How does a binder hold on to a surface where greasy side chains lie among charges and bare backbone? That is the problem posed by our target, a TAR DNA-binding protein 43 N-terminal domain-containing protein from Meloidogyne. Covering hydrocarbon generally pays, but any polar group buried along with it loses its water and needs a new partner.

Here is the target: MANDENGLHVVNEDEEIGDQFILVLDPTDNDPVEILLSKDQTLPISSLEHAFPGAHGLKYKNPSTGGKRIVSFDDNKKAFVAPSDGWGGKLFDVIFQPKVPPIVSVSSGEFF

And here is the starting nanobody: EVQLVESGGGLVQAGGSLRLSCVASGIEVELHFLAWYRQPPGNERDWVATILKGHTQYADSVKGRFTVSRDNAKNTLYLQMNSLEPEDTATYYCWDDKNDIWGQGTLVTVSS

A model of the two together, with the target as the first chain:
Amino acid sequence: MANDENGLHVVNEDEEIGDQFILVLDPTDNDPVEILLSKDQTLPISSLEHAFPGAHGLKYKNPSTGGKRIVSFDDNKKAFVAPSDGWGGKLFDVIFQPKVPPIVSVSSGEFF
Amino acid sequence: EVQLVESGGGLVQAGGSLRLSCVASGIEVELHFLAWYRQPPGNERDWVATILKGHTQYADSVKGRFTVSRDNAKNTLYLQMNSLEPEDTATYYCWDDKNDIWGQGTLVTVSS
Repeated sequence: MANDENGLHVVNEDEEIGDQFILVLDPTDNDPVEILLSKDQTLPISSLEHAFPGAHGLKYKNPSTGGKRIVSFDDNKKAFVAPSDGWGGKLFDVIFQPKVPPIVSVSSGEFF
Repeated sequence: EVQLVESGGGLVQAGGSLRLSCVASGIEVELHFLAWYRQPPGNERDWVATILKGHTQYADSVKGRFTVSRDNAKNTLYLQMNSLEPEDTATYYCWDDKNDIWGQGTLVTVSS
């Protein structure tokens, strides 16, 4: 296994890609993107960043409460871990890391 | 204004089939993240299936037996349930994520 140095596993096409996916809303056209989960039921940050450059986090609406929740991140795996009730039945949104702070006129001055 | 009305529930023997319908008004089923949930007697609601555009997902317990679909011309969401088991006994609900609206439910009873 040439890809297990430093405990970091490089995904090879035969082993680490699972059959399950999540739906992530594409903010540019509101069409979902299917992103495959790893076999251990996690979503590597690299997979999310590949689909959405600049991705920092992941959130969803909890249908039971109507509230929004942030998906937990495992620093050792460099991956998002499943919500307690699983990945299914959720439409996820990406949390992007902003490059610059919002300026007041842009953030508060949207045209009405 | 937004309304979801389920129908098609009833009594069926184990191994049988039913098709549930959810007729929508005030939304276009083609454009919304829609789901089927079920609530077994005395239990919490469980996610069953999801549809958004061409994307579908299923709970492990129903995968291969249930199929979610829609008819855009009739503005109707369907759940085809095959190979029914007594554990599928529940009130089935459709749900619209965008408006956070539930139907009234339709009871499915599977006898052994």

Residues are numbered sequentially along each chain, not by an antibody scheme. However plausible they seem, all structures and binding effects here are computed, not measured.

At the outset, the binder's Phe33, in CDR1, rests against the target's Gly89, Lys90 and Leu91. CDR2 covers strands bearing Phe21, Leu23, Pro32 and Glu34, while CDR3 meets Lys61 and Pro63. We compare each candidate with the reference, the best design so far.

We begin with phenylalanine 33 to glycine, threonine 50 to serine and tryptophan 95 to arginine. Computed binding goes down sharply, and no reliable pose emerges. Losing the rings that cover the target's Leu91 and Pro63 is a likely cause, though we cannot separate the swaps.

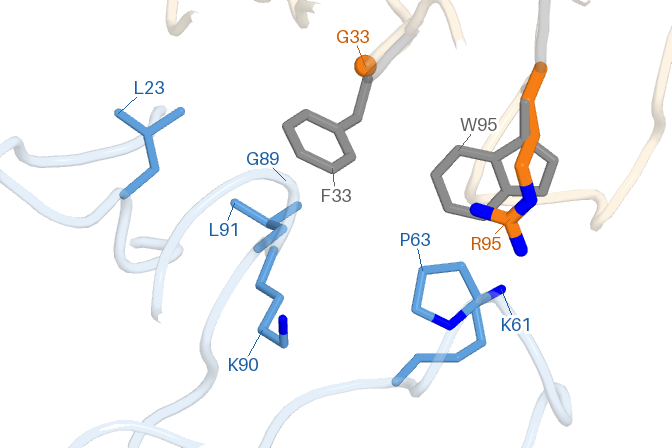
Phenylalanine 33 to glycine and tryptophan 95 to arginine, laid onto the earlier pose near target Pro63 and Leu91, with old side chains gray, new ones orange and target residues blue. Each close-up shows one of several predicted models, with close polar atoms joined by dashes; the discussion ignores those that don't recur across predictions.

Next come leucine 52 to phenylalanine, threonine 56 to proline and glutamine 57 to isoleucine. This candidate is predicted to bind far worse. Its Phe52 reaches the target's Leu23, but Ile57 lacks glutamine's hydrogen bond to the backbone of target Phe21. That loss, or strain from proline, may outweigh the added packing.

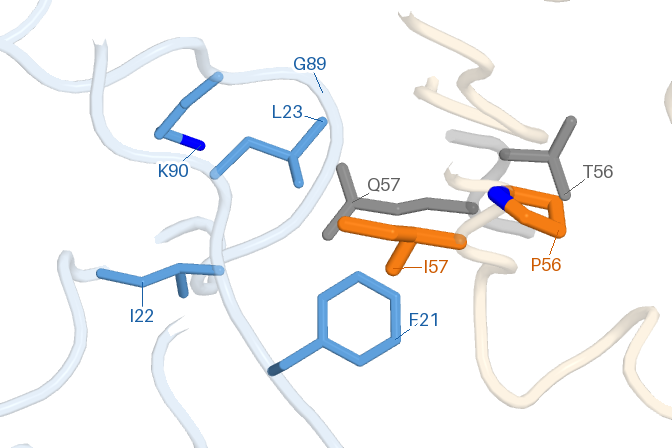
Glutamine 57 to isoleucine and threonine 56 to proline, near target Phe21 and Leu23.

With lysine 53 to asparagine, computed binding goes down. Lysine only grazes the target's Asn30 and Asp31, whereas asparagine hydrogen-bonds to both, so the contacts do not explain the decline.

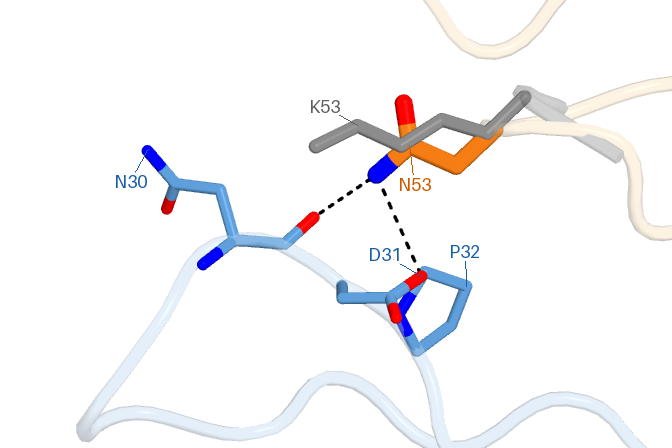
Lysine 53 to asparagine, beside target Asn30 and Asp31.

Threonine 50 to alanine is predicted to be harmless, without displacing the reference. Either residue just brushes the target's Gly89, suggesting that threonine's hydroxyl contributes little.

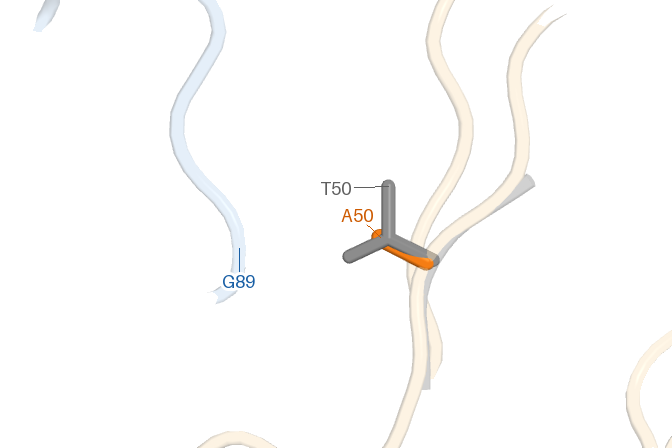
Threonine 50 to alanine, beside target Gly89.

Now take leucine 31 to aspartate, lysine 98 to proline and aspartate 100 to asparagine. Computed binding goes up, and all three enter the reference. Position 31 has no lasting target contact before or after. In CDR3, glancing contacts become definite: the Pro98 backbone hydrogen-bonds to target Lys61, and Asn100 settles against target Gly66. Proline may steady the loop while removing a positive charge near Lys61, but no single swap can take the credit.

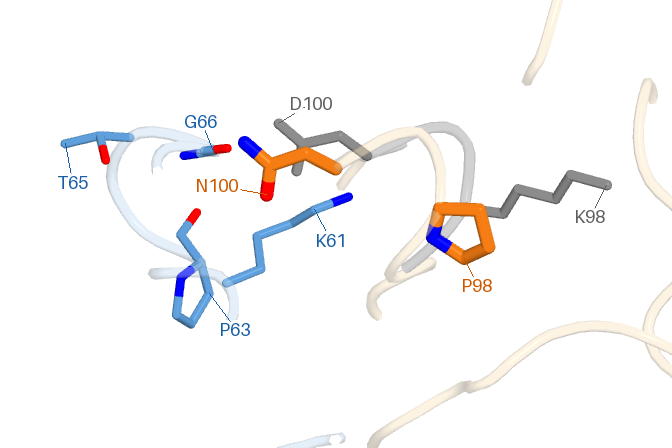
Aspartate 100 to asparagine and lysine 98 to proline, near target Lys61 and Gly66.

Combining phenylalanine 33 to valine, lysine 53 to histidine and threonine 56 to isoleucine is predicted to be very harmful. The binder's placement becomes uncertain. Of the replaced residues, only Phe33 lies firmly against the target, making its loss the main suspect.

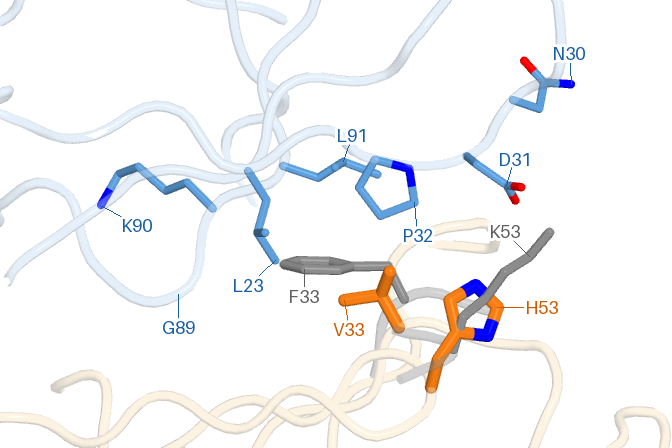
Phenylalanine 33 to valine and lysine 53 to histidine, with target Asp31, Gly89 and Leu91.

What about phenylalanine 33 to isoleucine, lysine 53 to proline and asparagine 100 to glycine? Computed binding goes far down, again without a trustworthy pose. Branched isoleucine may be a poor substitute for a flat ring on the target's Gly89 loop, although proline and glycine could also disturb the binder's own loops.

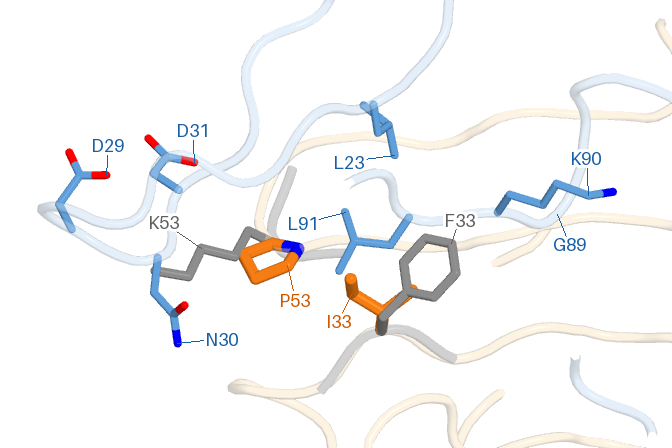
Phenylalanine 33 to isoleucine and lysine 53 to proline, laid onto the earlier pose near target Asp31 and Leu91.

The candidate with leucine 52 to glutamine is predicted to bind worse. Glutamine stays against the target's Pro32 and hydrogen-bonds to its Asn30 backbone, but lets go of Leu91. Further hydrogen bonds appear elsewhere, yet apparently they cannot repay the lost hydrophobic contact.

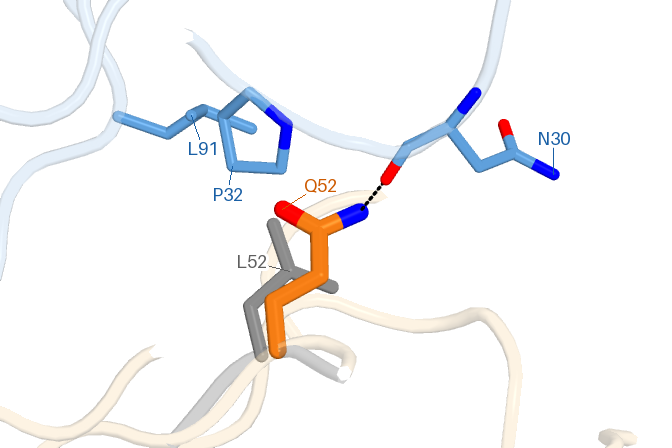
Leucine 52 to glutamine, among target Asn30, Pro32 and Leu91.

Phenylalanine 33 to tyrosine is predicted to be harmful. Tyrosine hydrogen-bonds to the target backbone at Gly89 and Lys90, but the close packing against Gly89 disappears. Perhaps accommodating the hydroxyl shifts the ring, or stripping its water costs more than the bonds return.

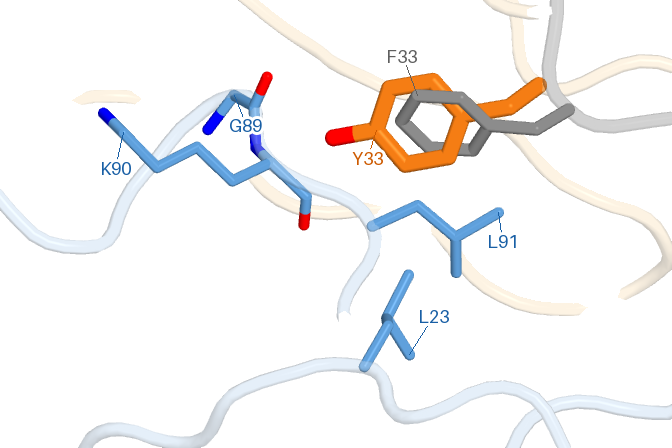
Phenylalanine 33 to tyrosine, beside target Gly89, Lys90 and Leu91.

With aspartate 97 to glutamate, the candidate is predicted to bind better and becomes the reference. The backbone hydrogen bond to target Lys61 remains, while a salt bridge to that lysine gives way to packing. Elsewhere, the binder's Lys53 gains a salt bridge to target Asp31. The extra methylene may suit lysine's hydrocarbon stem, though the new ion pair could also contribute.

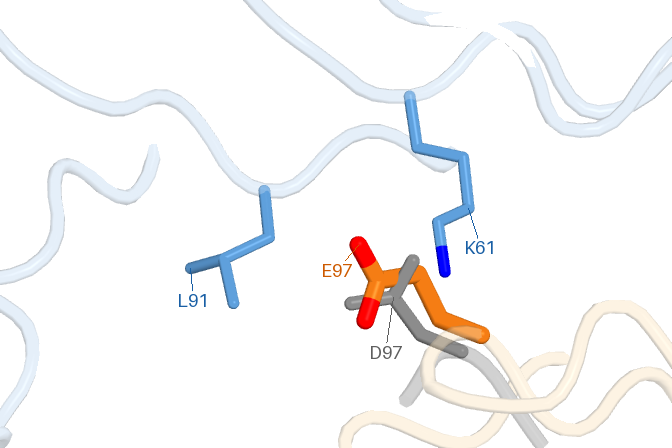
Aspartate 97 to glutamate, with target Lys61 and Leu91.

Proline 98 to histidine leaves computed binding about level, so proline stays. Both hydrogen-bond to target Lys61 through the backbone, which may explain the tolerance. Meanwhile, the binder's Glu97 gains contact with target Leu91, and its Trp102 loses a hydrogen bond to target Pro63.

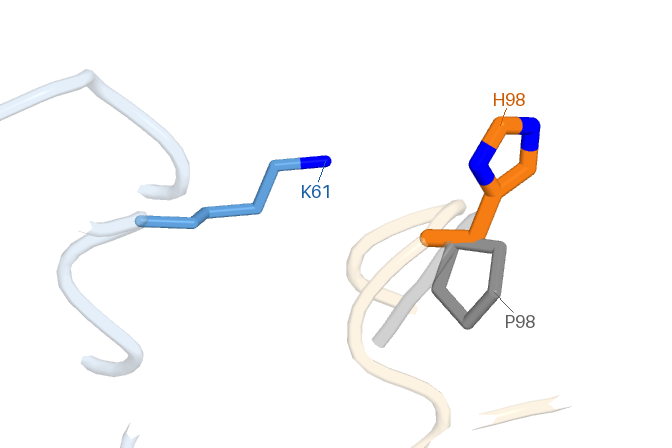
Proline 98 to histidine near target Lys61, with the old binder laid onto the new pose.

Tryptophan 95 to tyrosine is predicted to be harmless, and the reference stands. The smaller ring gives up the target's Lys61 but still covers Pro63. Aromatic faces generally pair well with proline, and either ring seems sufficient.

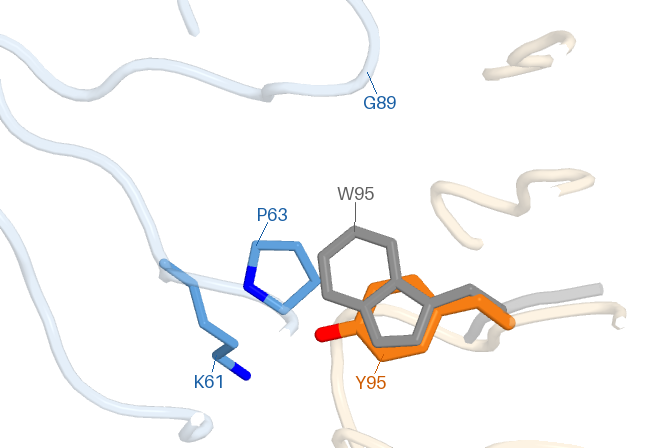
Tryptophan 95 to tyrosine, beside target Lys61 and Pro63.

After histidine 55 to valine, computed binding is essentially unchanged, and histidine is retained. On the target, valine trades Pro32 for Phe21 and still touches Leu23 and Glu34, without the hydrogen bond to Glu34. Packing apparently can stand in for that bond.

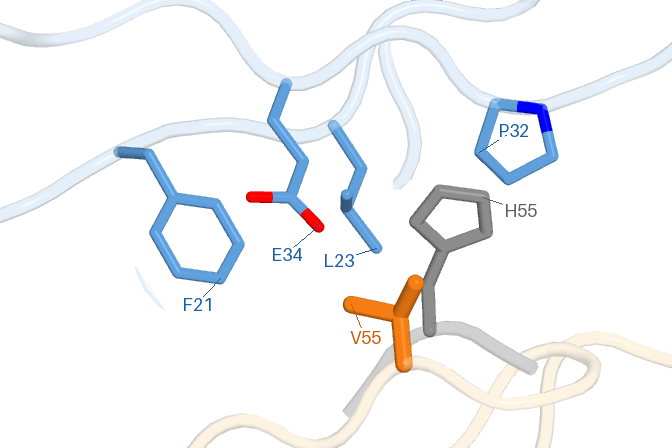
Histidine 55 to valine, among target Phe21, Leu23, Pro32 and Glu34.

Consider tryptophan 95 to arginine, asparagine 99 to proline and asparagine 100 to aspartate. Together they are predicted to be very harmful. Arg95 still meets the target's Pro63, but position 100 leaves Gly66. The binder also loses the backbone hydrogen bonds from Glu97 and Pro98 to Lys61, and the bond from Trp102 to Pro63. This suggests a wider disturbance of CDR3, perhaps from proline or from a positive charge near Lys61.

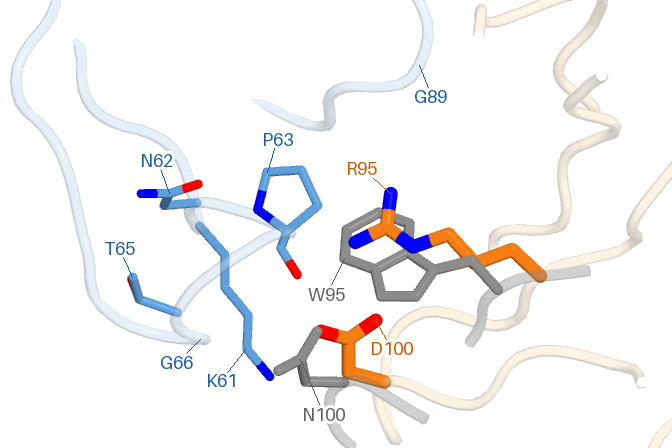
Tryptophan 95 to arginine and asparagine 100 to aspartate, near target Lys61, Pro63 and Gly66.

Another candidate joins phenylalanine 33 to isoleucine, threonine 50 to serine and histidine 55 to arginine. It is predicted to bind far worse and finds no convincing pose. Arginine may crowd the target's Leu23 and Pro32, but notice that every candidate lacking a ring at position 33 has fared this way, always alongside other swaps.

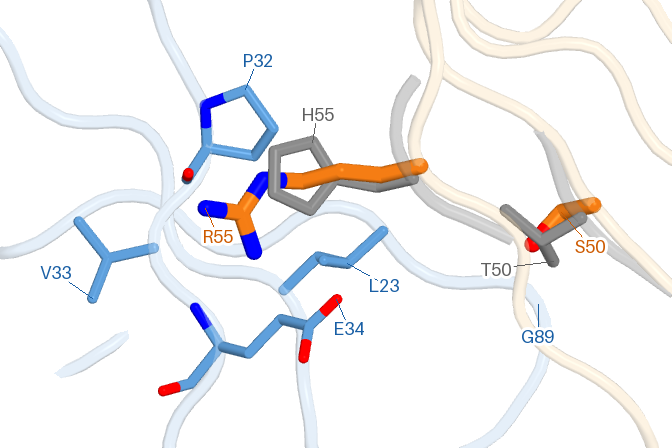
Histidine 55 to arginine and threonine 50 to serine, laid onto the earlier pose near target Leu23, Glu34 and Gly89.

Threonine 50 to asparagine is predicted to be helpful and joins the reference. Where threonine skims the target's Leu23 and Gly89, asparagine hydrogen-bonds to the Gly89 backbone. Its amide seems to reach a partner that threonine and alanine cannot, with little packing to sacrifice.

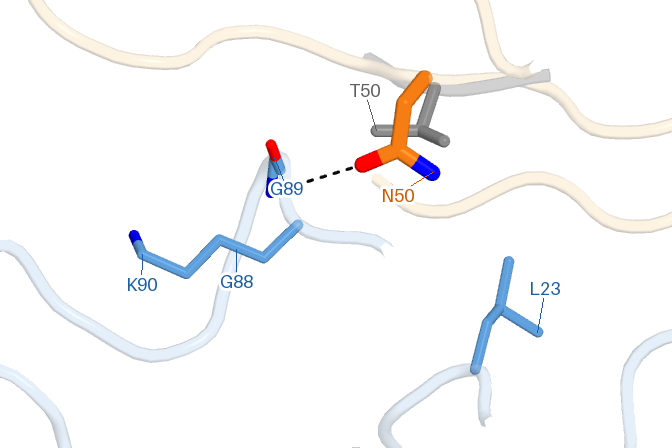
Threonine 50 to asparagine, near target Leu23 and Gly89.

With threonine 56 to tyrosine, computed binding holds steady, and the reference keeps threonine. Both residues scarcely reach the target's Phe21, so the larger ring probably finds nothing to cover.

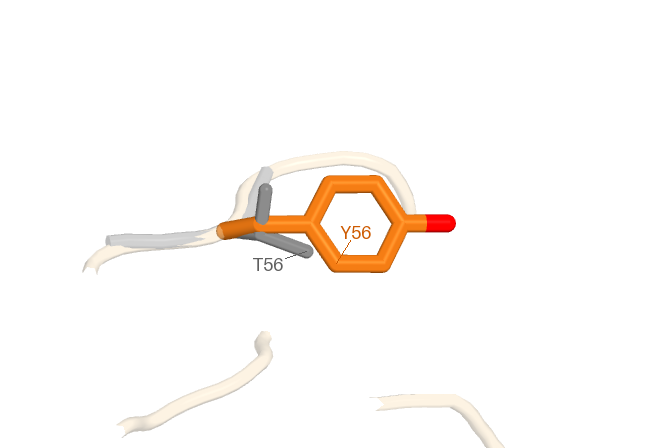
Threonine 56 to tyrosine, with no target residue close enough to draw.

The best design overall thus carries leucine 31 to aspartate, threonine 50 to asparagine, aspartate 97 to glutamate, lysine 98 to proline and aspartate 100 to asparagine. It is predicted to bind far better than the start, with a confidently modelled interface.

Here is its sequence: EVQLVESGGGLVQAGGSLRLSCVASGIEVEDHFLAWYRQPPGNERDWVANILKGHTQYADSVKGRFTVSRDNAKNTLYLQMNSLEPEDTATYYCWDEPNNIWGQGTLVTVSS

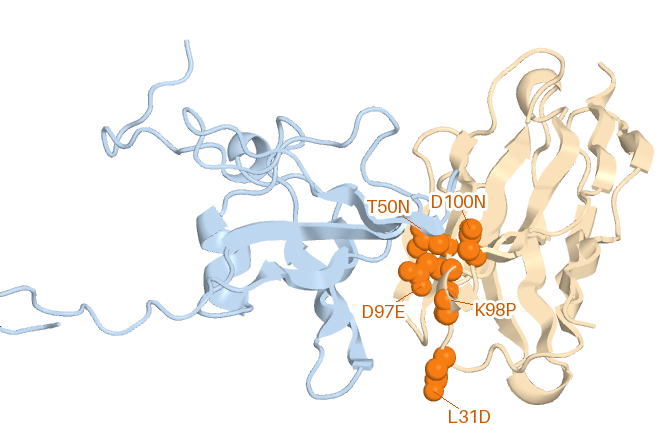
The whole final complex, with the target pale blue, the binder pale orange and side chains that differ from the start as orange spheres.

So what does this target want? The predictions favor a nonpolar center, with the binder's Phe33 on the target's Gly89 loop and its Leu52 spanning Pro32 and Leu91. Around it, the binder's Trp47 covers Gly88 and Gly89, while its Tyr37, Asn50 and Gln57 hydrogen-bond to target backbone. Position 53, facing target Asp31, prefers lysine to asparagine, and position 55 accepts histidine or valine.

In CDR3, they favor tryptophan or tyrosine at 95 over target Pro63, glutamate at 97, and a loop that presents the backbone of 97 and 98 to target Lys61, with Asn100 resting on target Gly66.

They argue against removing or hydroxylating the ring at 33, putting glutamine at 52, and combinations that break the backbone hydrogen bonds around CDR2 or CDR3. An added hydrogen bond looks most promising where, as at position 50, it costs the binder little existing packing.